Engineer: The target is the UPF0102 protein A2Y33_03035, from unclassified Spirochaetota, possibly just one domain of it. Its sequence is: MAKSNKAFGDYGEDIAGRYLEGLGYRLLAKNYRNRYGEIDLILLDNGVLVLAEVKIRRNPDDAGLEDTISMTKIKKILKCAEIYLEGNVVEFKEMRIDAVLVLEGSGAQRINHIKDIY

The starting design, a 63-residue minibinder, is: MADIKLEVVEPTPATLPAAERGFLPVRIEITEPSGRREYITPNLTAEEVIEGLLEAKAYRRAQ

Backbone model:
């Protein structure tokens, strides 16, 4: 149960990453974590540093659950990003946090990309 | 009032020692009301950069 949910989450991150790369984003890191938290995807979109939170659902009805990202989670993402930036050279002039919802319904995959949620 | 833009840039030989310690080389462009532009190139912590960019975004949204 828990192991299959983690593998499903990793699969969702792969889908979201490929989707964003298809839009022209450059993927910098996937599943980056440290003691402050984790960031599912770190990307560059034309000089904008994008910190993406990915959620994947098998059932569209489950997507009605609390898919908003809490302020506590946002603060963890930002603190985690501080450590990433201290260890990695990245040129950027803006930053944002995005949410990517992946719906794995029967026969069809749908992606809802919400930019700049914070 | 002055217009201020911040950009994290690639380290130079002068800023590389600070960048190796985790500071971010930043270029800040200041445009005076006269149209005169000035540049400063501080080394900032990642926290200062993130806070600065988010504060600037919040300010622009409030305008």

What does the site look like?

Analyst: It joins a helical surface, including the target's Glu82 and Leu85, to a loop carrying Glu91, Phe92 and Lys93 and the strand that follows. All the structures and outcomes here are computed predictions about the interface, not measurements.

The binder's first strand meets the loop, where its Val8 pairs backbone to backbone with the target's Phe92. Its second helix lies across the site, with Ile50 against the target's Ala81, Glu82, Leu85 and Met95. Further along, the binder's Lys57 and Arg61 form salt bridges with the target's Asp116, and its Arg60 with Glu94.

Engineer: Call the best design so far the template, and compare each new one with it. What does p.Glu10Lys do, in the loop after the binder's first strand?

Analyst: The predicted effect is positive. Glu10 lies against the target's Glu91, putting negative charges side by side. Lysine keeps the contact and reverses the charge. No salt bridge appears, so relief of repulsion is the likely benefit. Lys10 enters the template.

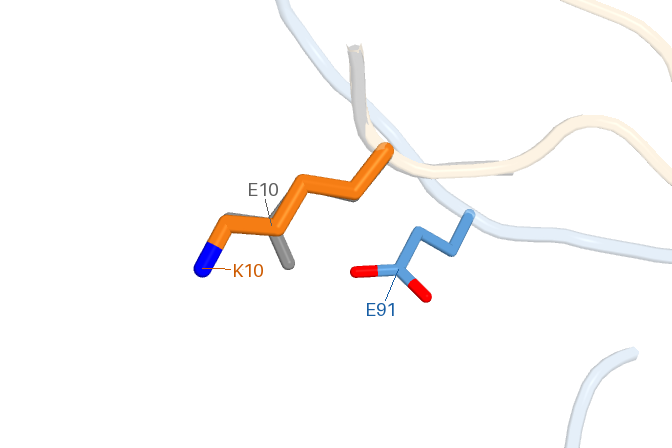
The p.Glu10Lys substitution beside the target's Glu91, with the old side chain gray, the new one orange and target residues blue. Here and below, any dashes link polar atoms that lie close in one sampled model; the text goes by what most predictions agree on, which may be fewer bonds.

Engineer: And p.Gly22Ala, in another binder loop?

Analyst: That design is predicted to bind much more weakly. Gly22 grazes the target's Glu86, while alanine makes no lasting contact. Elsewhere, the target's Met95 trades the binder's Leu53 for Leu54. Glycine allows backbone angles that other residues resist, and this loop may need them. The template keeps Gly22.

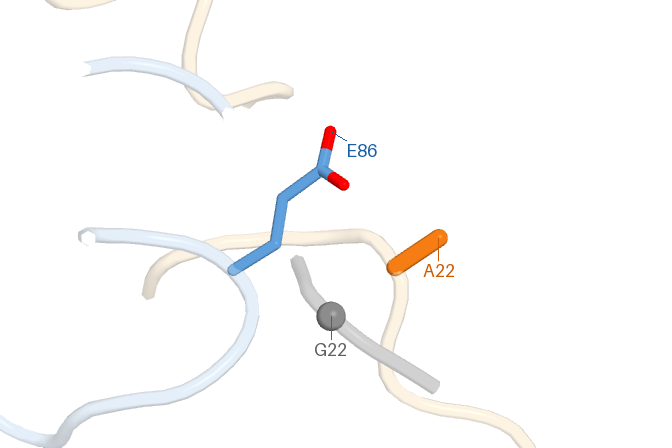
The p.Gly22Ala substitution near the target's Glu86.

Engineer: What about p.Ala56Leu, in the second helix?

Analyst: It is predicted to bind more tightly, and Leu56 is carried forward. Neither residue consistently touches the target, so the contacts don't explain the gain. Leucine might improve the binder's own packing, but that is a guess.

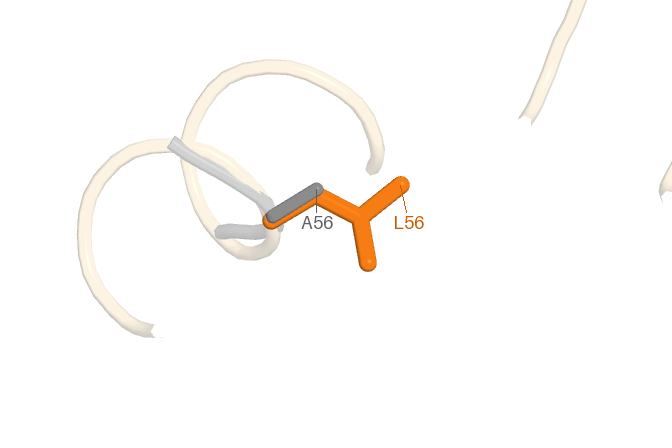
The p.Ala56Leu substitution, with no target residue near enough to draw.

Engineer: How does p.Glu7Arg fare, in the first strand?

Analyst: The predicted effect is strongly negative. Glu7 rests against the target's Lys93, whereas Arg7 lies against Glu91. The strand also slips: the binder's Leu6 takes over the backbone bond to the target's Phe92, and Val8 pairs with Val90 instead. The binder's Lys10 loses Glu91, and its Val49 loses Phe92. This altered pairing probably accounts for the cost, and the design is dropped.

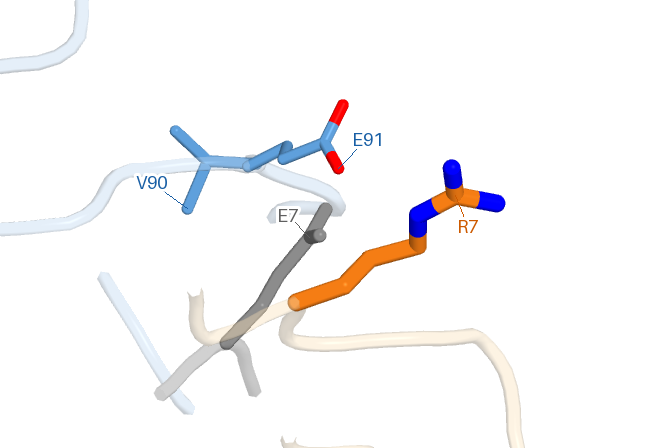
The p.Glu7Arg substitution with the target's Val90 and Glu91, the old binder superimposed on the new pose.

Engineer: Suppose the design is p.Met1Gln + p.Glu7Arg + p.Leu53Phe.

Analyst: Predicted binding is far weaker, and the binder cannot be placed reliably. In the template, Met1 is free of the target, Glu7 meets its Lys93, and Leu53 covers its Phe92, Glu94 and Met95. With no trustworthy new contacts, I can't divide the blame, although Arg7 is unfavorable alone on this template. None is kept.

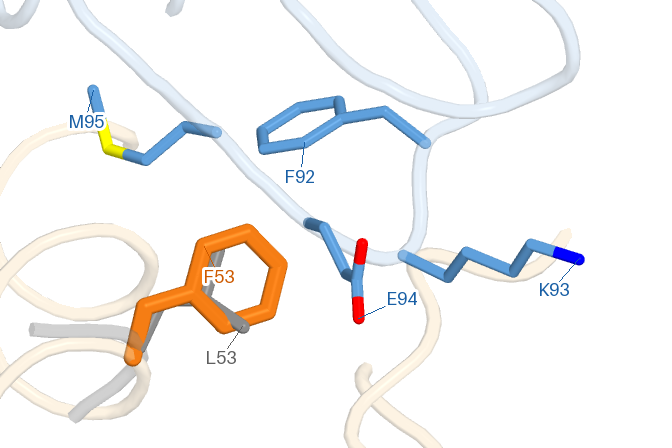
The p.Leu53Phe substitution, overlaid on the earlier pose, with the target's Phe92, Lys93, Glu94 and Met95.

Engineer: What happens with p.Gly22Lys?

Analyst: The predicted effect is negative, so glycine stays. Lysine only brushes the target's Glu86, as glycine does, and forms no salt bridge, though the binder's Lys10 gains a backbone hydrogen bond to the target's Glu91. Since the larger lysine costs less than alanine, backbone preference seems a better explanation than simple crowding.

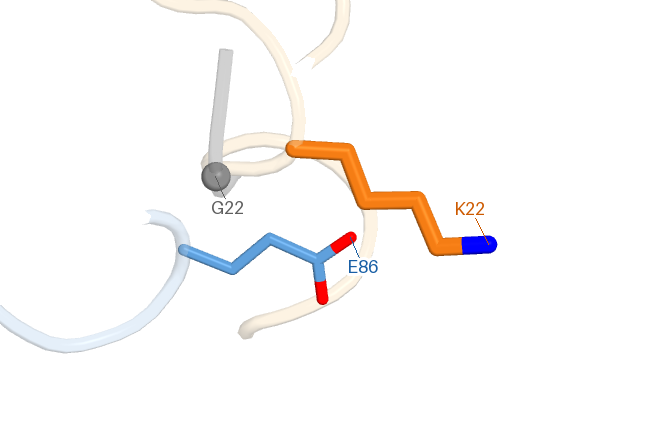
The p.Gly22Lys substitution near the target's Glu86.

Engineer: And p.Leu6Met, in the first strand?

Analyst: Predicted binding is essentially unchanged. One hydrophobic side chain replaces another of similar size, and each makes only glancing contact with the target's Lys93. The template stays as it is.

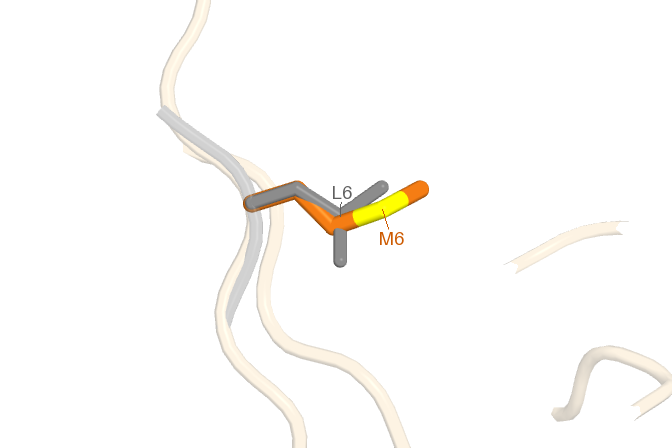
The p.Leu6Met substitution, with no target residue within drawing range.

Engineer: What about p.Leu6Met + p.Glu7Arg + p.Leu53Phe?

Analyst: This design is predicted to bind more tightly and becomes the template. Met6 still skims the target's Lys93, and Arg7 now rests against it as Glu7 does, with the strand pairing intact. Phe53 keeps leucine's contacts with the target's Phe92, Glu94 and Met95 and adds Lys93. The binder's Leu54 also reaches the target's Met95, its Lys10 makes a backbone bond to Glu91, and its Lys57 bonds to the backbone of Tyr118.

A broad aromatic ring plausibly suits that surface, but the credit belongs to the combination. Met6 alone is neutral, Arg7 alone is unfavorable, and Arg7 with Phe53 fares badly alongside Gln1 and Leu6. The effects evidently don't just add up.

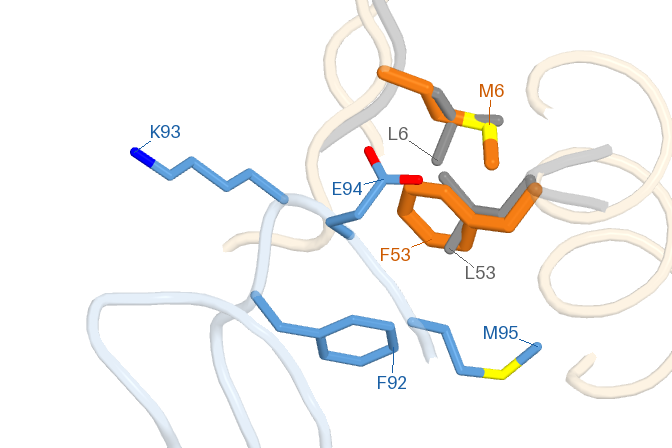
The p.Leu53Phe and p.Leu6Met substitutions with the target's Phe92, Lys93, Glu94 and Met95.

Engineer: How does p.Val9Leu + p.Lys10Pro + p.Thr41Asp compare, all in binder loops?

Analyst: Its predicted effect is strongly negative, and it is set aside. Leu9 lies more fully against the target's Glu91 than valine does. Pro10 still touches Glu91 but loses the backbone bond, and position 41 stays clear of the target. The binder's Arg7 gains a salt bridge to Glu91 and its Leu24 reaches Glu86, yet Val49 loses the target's Phe92 and Leu54 loses Met95. Proline, rigid and lacking an amide hydrogen, could distort the loop, but no design isolates it.

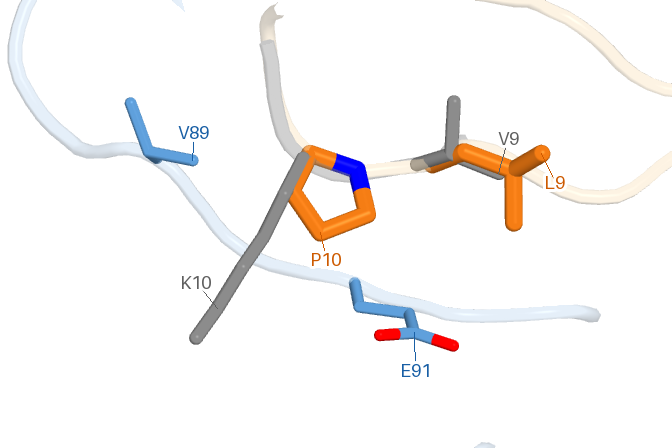
The p.Lys10Pro and p.Val9Leu substitutions with the target's Val89 and Glu91.

Engineer: What does p.Ala46Val do, in the second helix?

Analyst: The design is predicted to bind far more weakly. Ala46 sits against the target's Glu82. Valine also reaches Leu85 and Glu86, but the binder moves: its Leu24 leaves the target's Leu85, Glu47 leaves Glu82, and Ile50 leaves Ala81. The branched side chain seems to wedge the helices apart, gaining contacts at its neighbors' expense. Alanine stays.

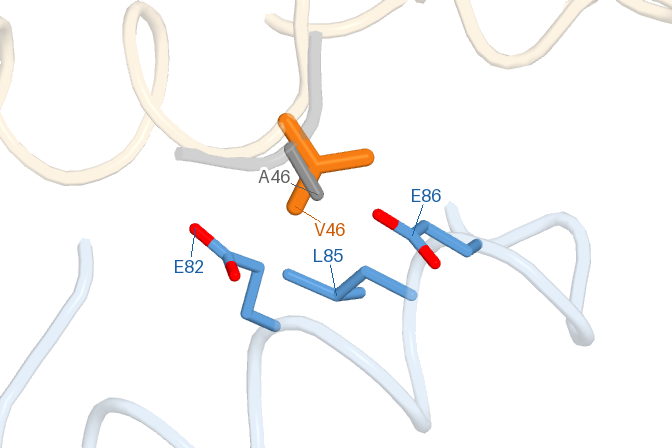
The p.Ala46Val substitution with the target's Glu82, Leu85 and Glu86.

Engineer: And p.Arg27Glu, in the second strand?

Analyst: The predicted effect is neutral. Neither side chain engages the target, which is probably why reversing the charge matters so little. The template retains Arg27.

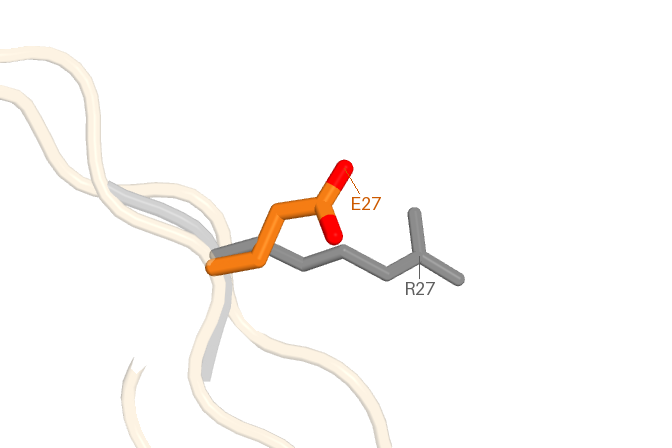
The p.Arg27Glu substitution, with no target residue close enough to show.

Engineer: What comes of p.Val9Leu + p.Leu16Arg + p.Glu47Ser?

Analyst: Predicted binding stays about level, so the template stands. Position 9 only skims the target's Glu91 either way, and position 16, in the first helix, remains off the interface. Ser47 removes a negative charge beside the target's Glu82 but gives up most of that contact. The binder's Arg7 gains a salt bridge to Glu91, while Lys10 lets go of that residue and Leu24 loses the target's Leu85. Gains and losses may cancel.

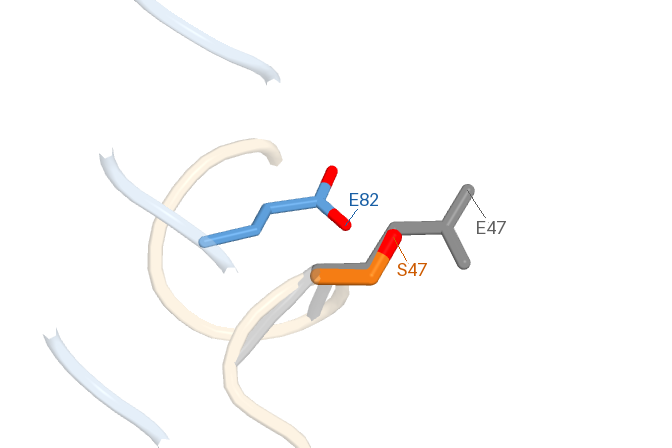
The p.Glu47Ser substitution beside the target's Glu82.

Engineer: How about p.Met6Ala + p.Glu47Asp + p.Val49Phe?

Analyst: The predicted effect is heavily negative, with no dependable placement, and the design is dropped. Ala6 shortens a side chain that grazes the target's Lys93, and Asp47 retains the negative charge of a residue facing Glu82. Phe49 puts a large ring where valine already meets the target's Phe92. Crowding there is plausible, but the substitutions can't be separated.

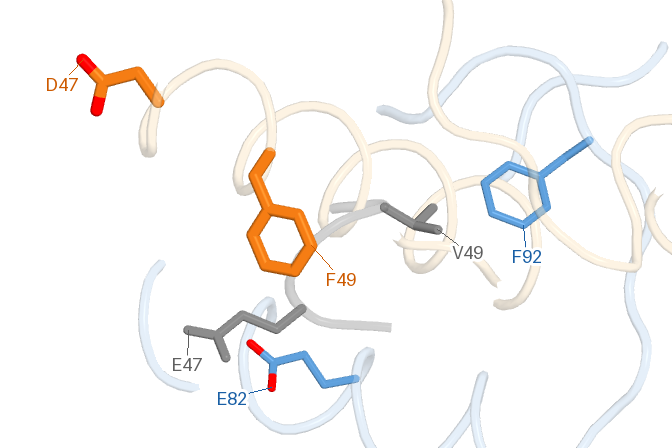
The p.Val49Phe and p.Glu47Asp substitutions, overlaid on the earlier pose, with the target's Glu82 and Phe92.

Engineer: What is the effect of p.Phe53Asn?

Analyst: Much weaker binding is predicted, and no convincing arrangement emerges. Phe53 spans the target's Phe92 through Met95. Small, polar asparagine presumably cannot cover that stretch, and burying its amide would call for hydrogen-bond partners. Leucine and phenylalanine both support a defined interface, which points to a need for hydrophobic bulk. Phe53 stays.

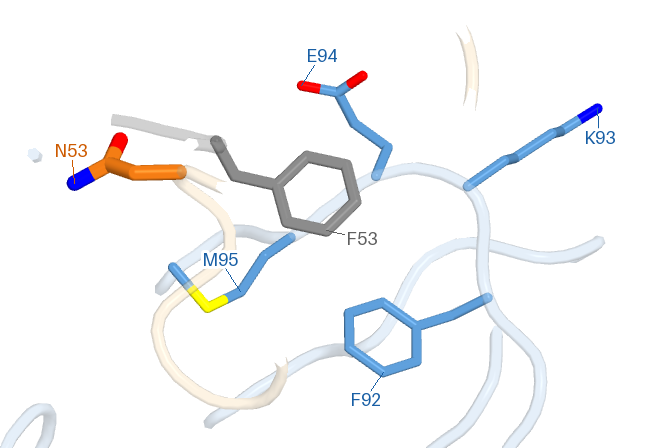
The p.Phe53Asn substitution, overlaid on the earlier pose, with the target's Phe92, Lys93, Glu94 and Met95.

Engineer: And p.Val9Thr, just after the first strand?

Analyst: It is predicted to bind more weakly and isn't kept. Both residues touch the target's Glu91 only lightly, so the contacts offer no explanation. Threonine has valine's shape with a hydroxyl replacing a methyl, so the loop may prefer a nonpolar residue.

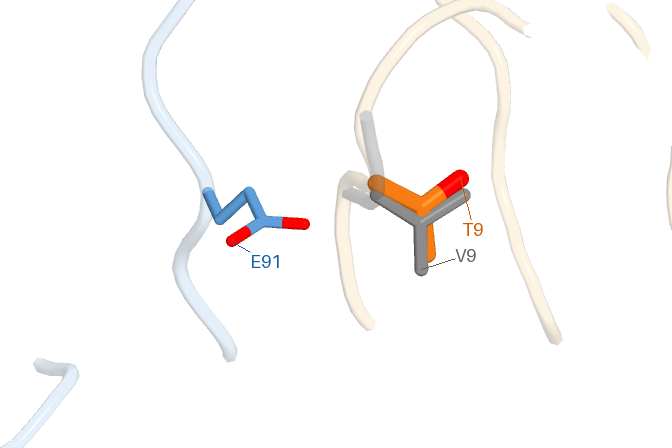
The p.Val9Thr substitution near the target's Glu91.

Engineer: What about p.Ala46Glu?

Analyst: Here the predicted effect is sharply negative, and the binder's position becomes uncertain. Where alanine fits against the target's Glu82, glutamate would bring extra bulk and a negative charge toward Glu82 and Glu86. Since uncharged valine also fares badly, size may be enough, with repulsion adding to it. The template is unchanged.

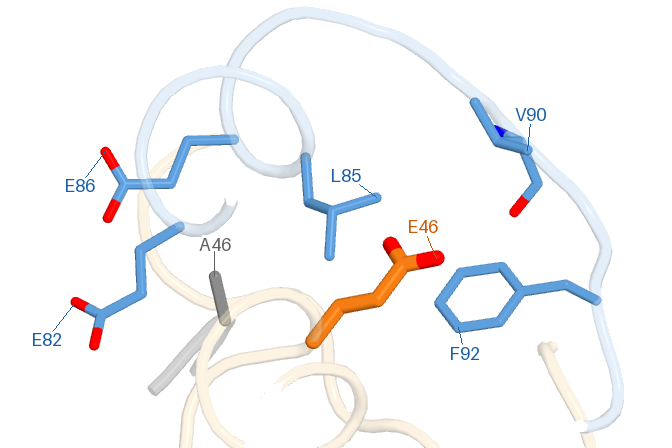
The p.Ala46Glu substitution, overlaid on the earlier pose, with the target's Glu82, Leu85, Glu86, Val90 and Phe92.

Engineer: How does p.Lys10Ile + p.Glu47Ala + p.Phe53Val do?

Analyst: It is predicted to bind far more weakly and is not adopted. Ile10 leaves the target's Glu91 and merely skirts Leu85, Asn88, Val89 and Val90. Ala47 still meets Glu82, without the repulsion. Val53 retains only Phe92 from phenylalanine's footprint. The binder's Thr12, Ala46 and Leu54 pick up the target's Val89, Glu86 and Leu78, respectively, apparently without compensating. Lost coverage at 53 would fit the asparagine result, though it isn't isolated here.

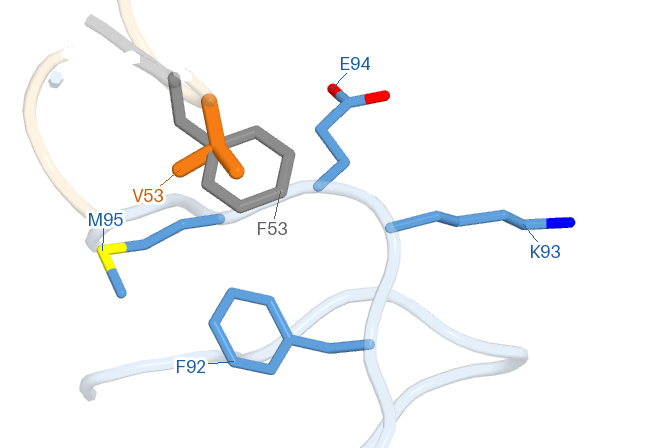
The p.Phe53Val substitution with the target's Phe92, Lys93, Glu94 and Met95.

Engineer: And p.Ala46Leu?

Analyst: The predicted effect is strongly negative, with no credible binding arrangement, so Ala46 remains. Leucine is uncharged and, unlike valine, comfortable in a helix. The simplest inference from all the replacements here is that little more than a methyl group fits against the target's helix at Glu82.

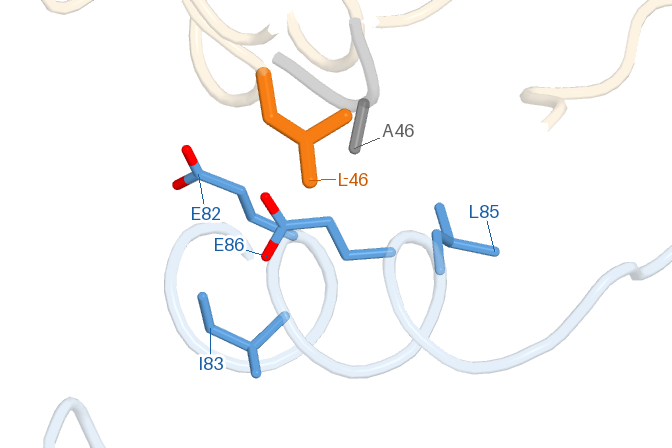
The p.Ala46Leu substitution with the target's Glu82, Ile83, Leu85 and Glu86.

Engineer: What does p.Leu54Ala do, further along the second helix?

Analyst: Predicted binding is much weaker, and the binder has no well-defined place on the target. Leu54 nestles against the target's Met95 and Tyr118. Alanine is probably too short to reach them and would leave a gap in the hydrophobic contact. Leucine stays.

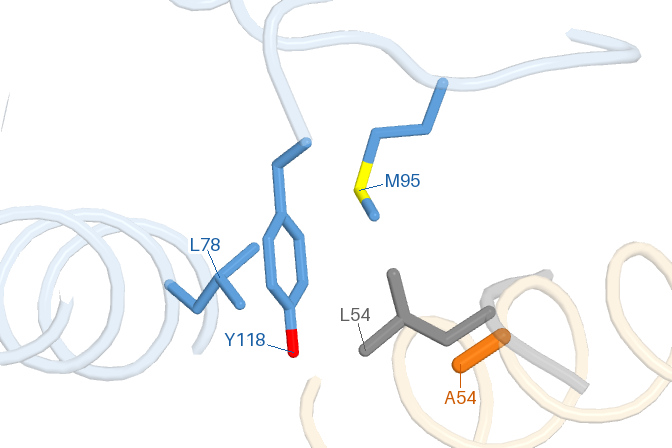
The p.Leu54Ala substitution, overlaid on the earlier pose, with the target's Leu78, Met95 and Tyr118.

Engineer: Which design is best overall?

Analyst: The template carrying p.Leu6Met + p.Glu7Arg + p.Lys10 in place of Glu10, along with Phe53 and Leu56. In full, that is p.Leu6Met + p.Glu7Arg + p.Glu10Lys + p.Leu53Phe + p.Ala56Leu. It is predicted to bind much more tightly than the starting design, with a confidently modelled interface. Its sequence is: MADIKMRVVKPTPATLPAAERGFLPVRIEITEPSGRREYITPNLTAEEVIEGFLELKAYRRAQ

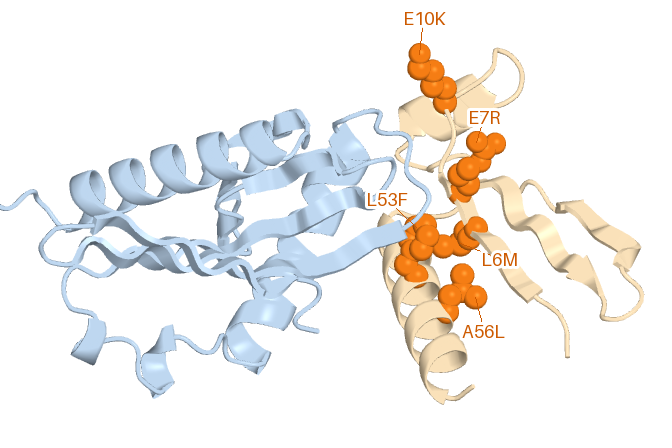
The whole final complex, with the target pale blue, the binder pale orange and the side chains that differ from the start as orange spheres.

Engineer: So what does this target want from a binder?

Analyst: The predictions favor a helix with large hydrophobic side chains at 53 and 54, covering the target's Phe92 to Met95 and Tyr118, and a small alanine at 46 against its Glu82. The binder's Val49 and Ile50 complete that surface, while Val8 pairs with the backbone of the target's Phe92.

Around it, they favor lysine over glutamate at 10, beside the target's Glu91. The binder's Lys57, Arg60 and Arg61 make salt bridges to the target's Asp116 and Glu94, though no substitution tests them. Gly22, a nonpolar residue at 9 and Leu56 are also preferred, for reasons the contacts leave open, and Arg7 is favored only together with Met6 and Phe53.

The predictions argue against enlarging 46, shrinking 53 or 54, replacing Gly22, and letting the first strand slip along the target's loop.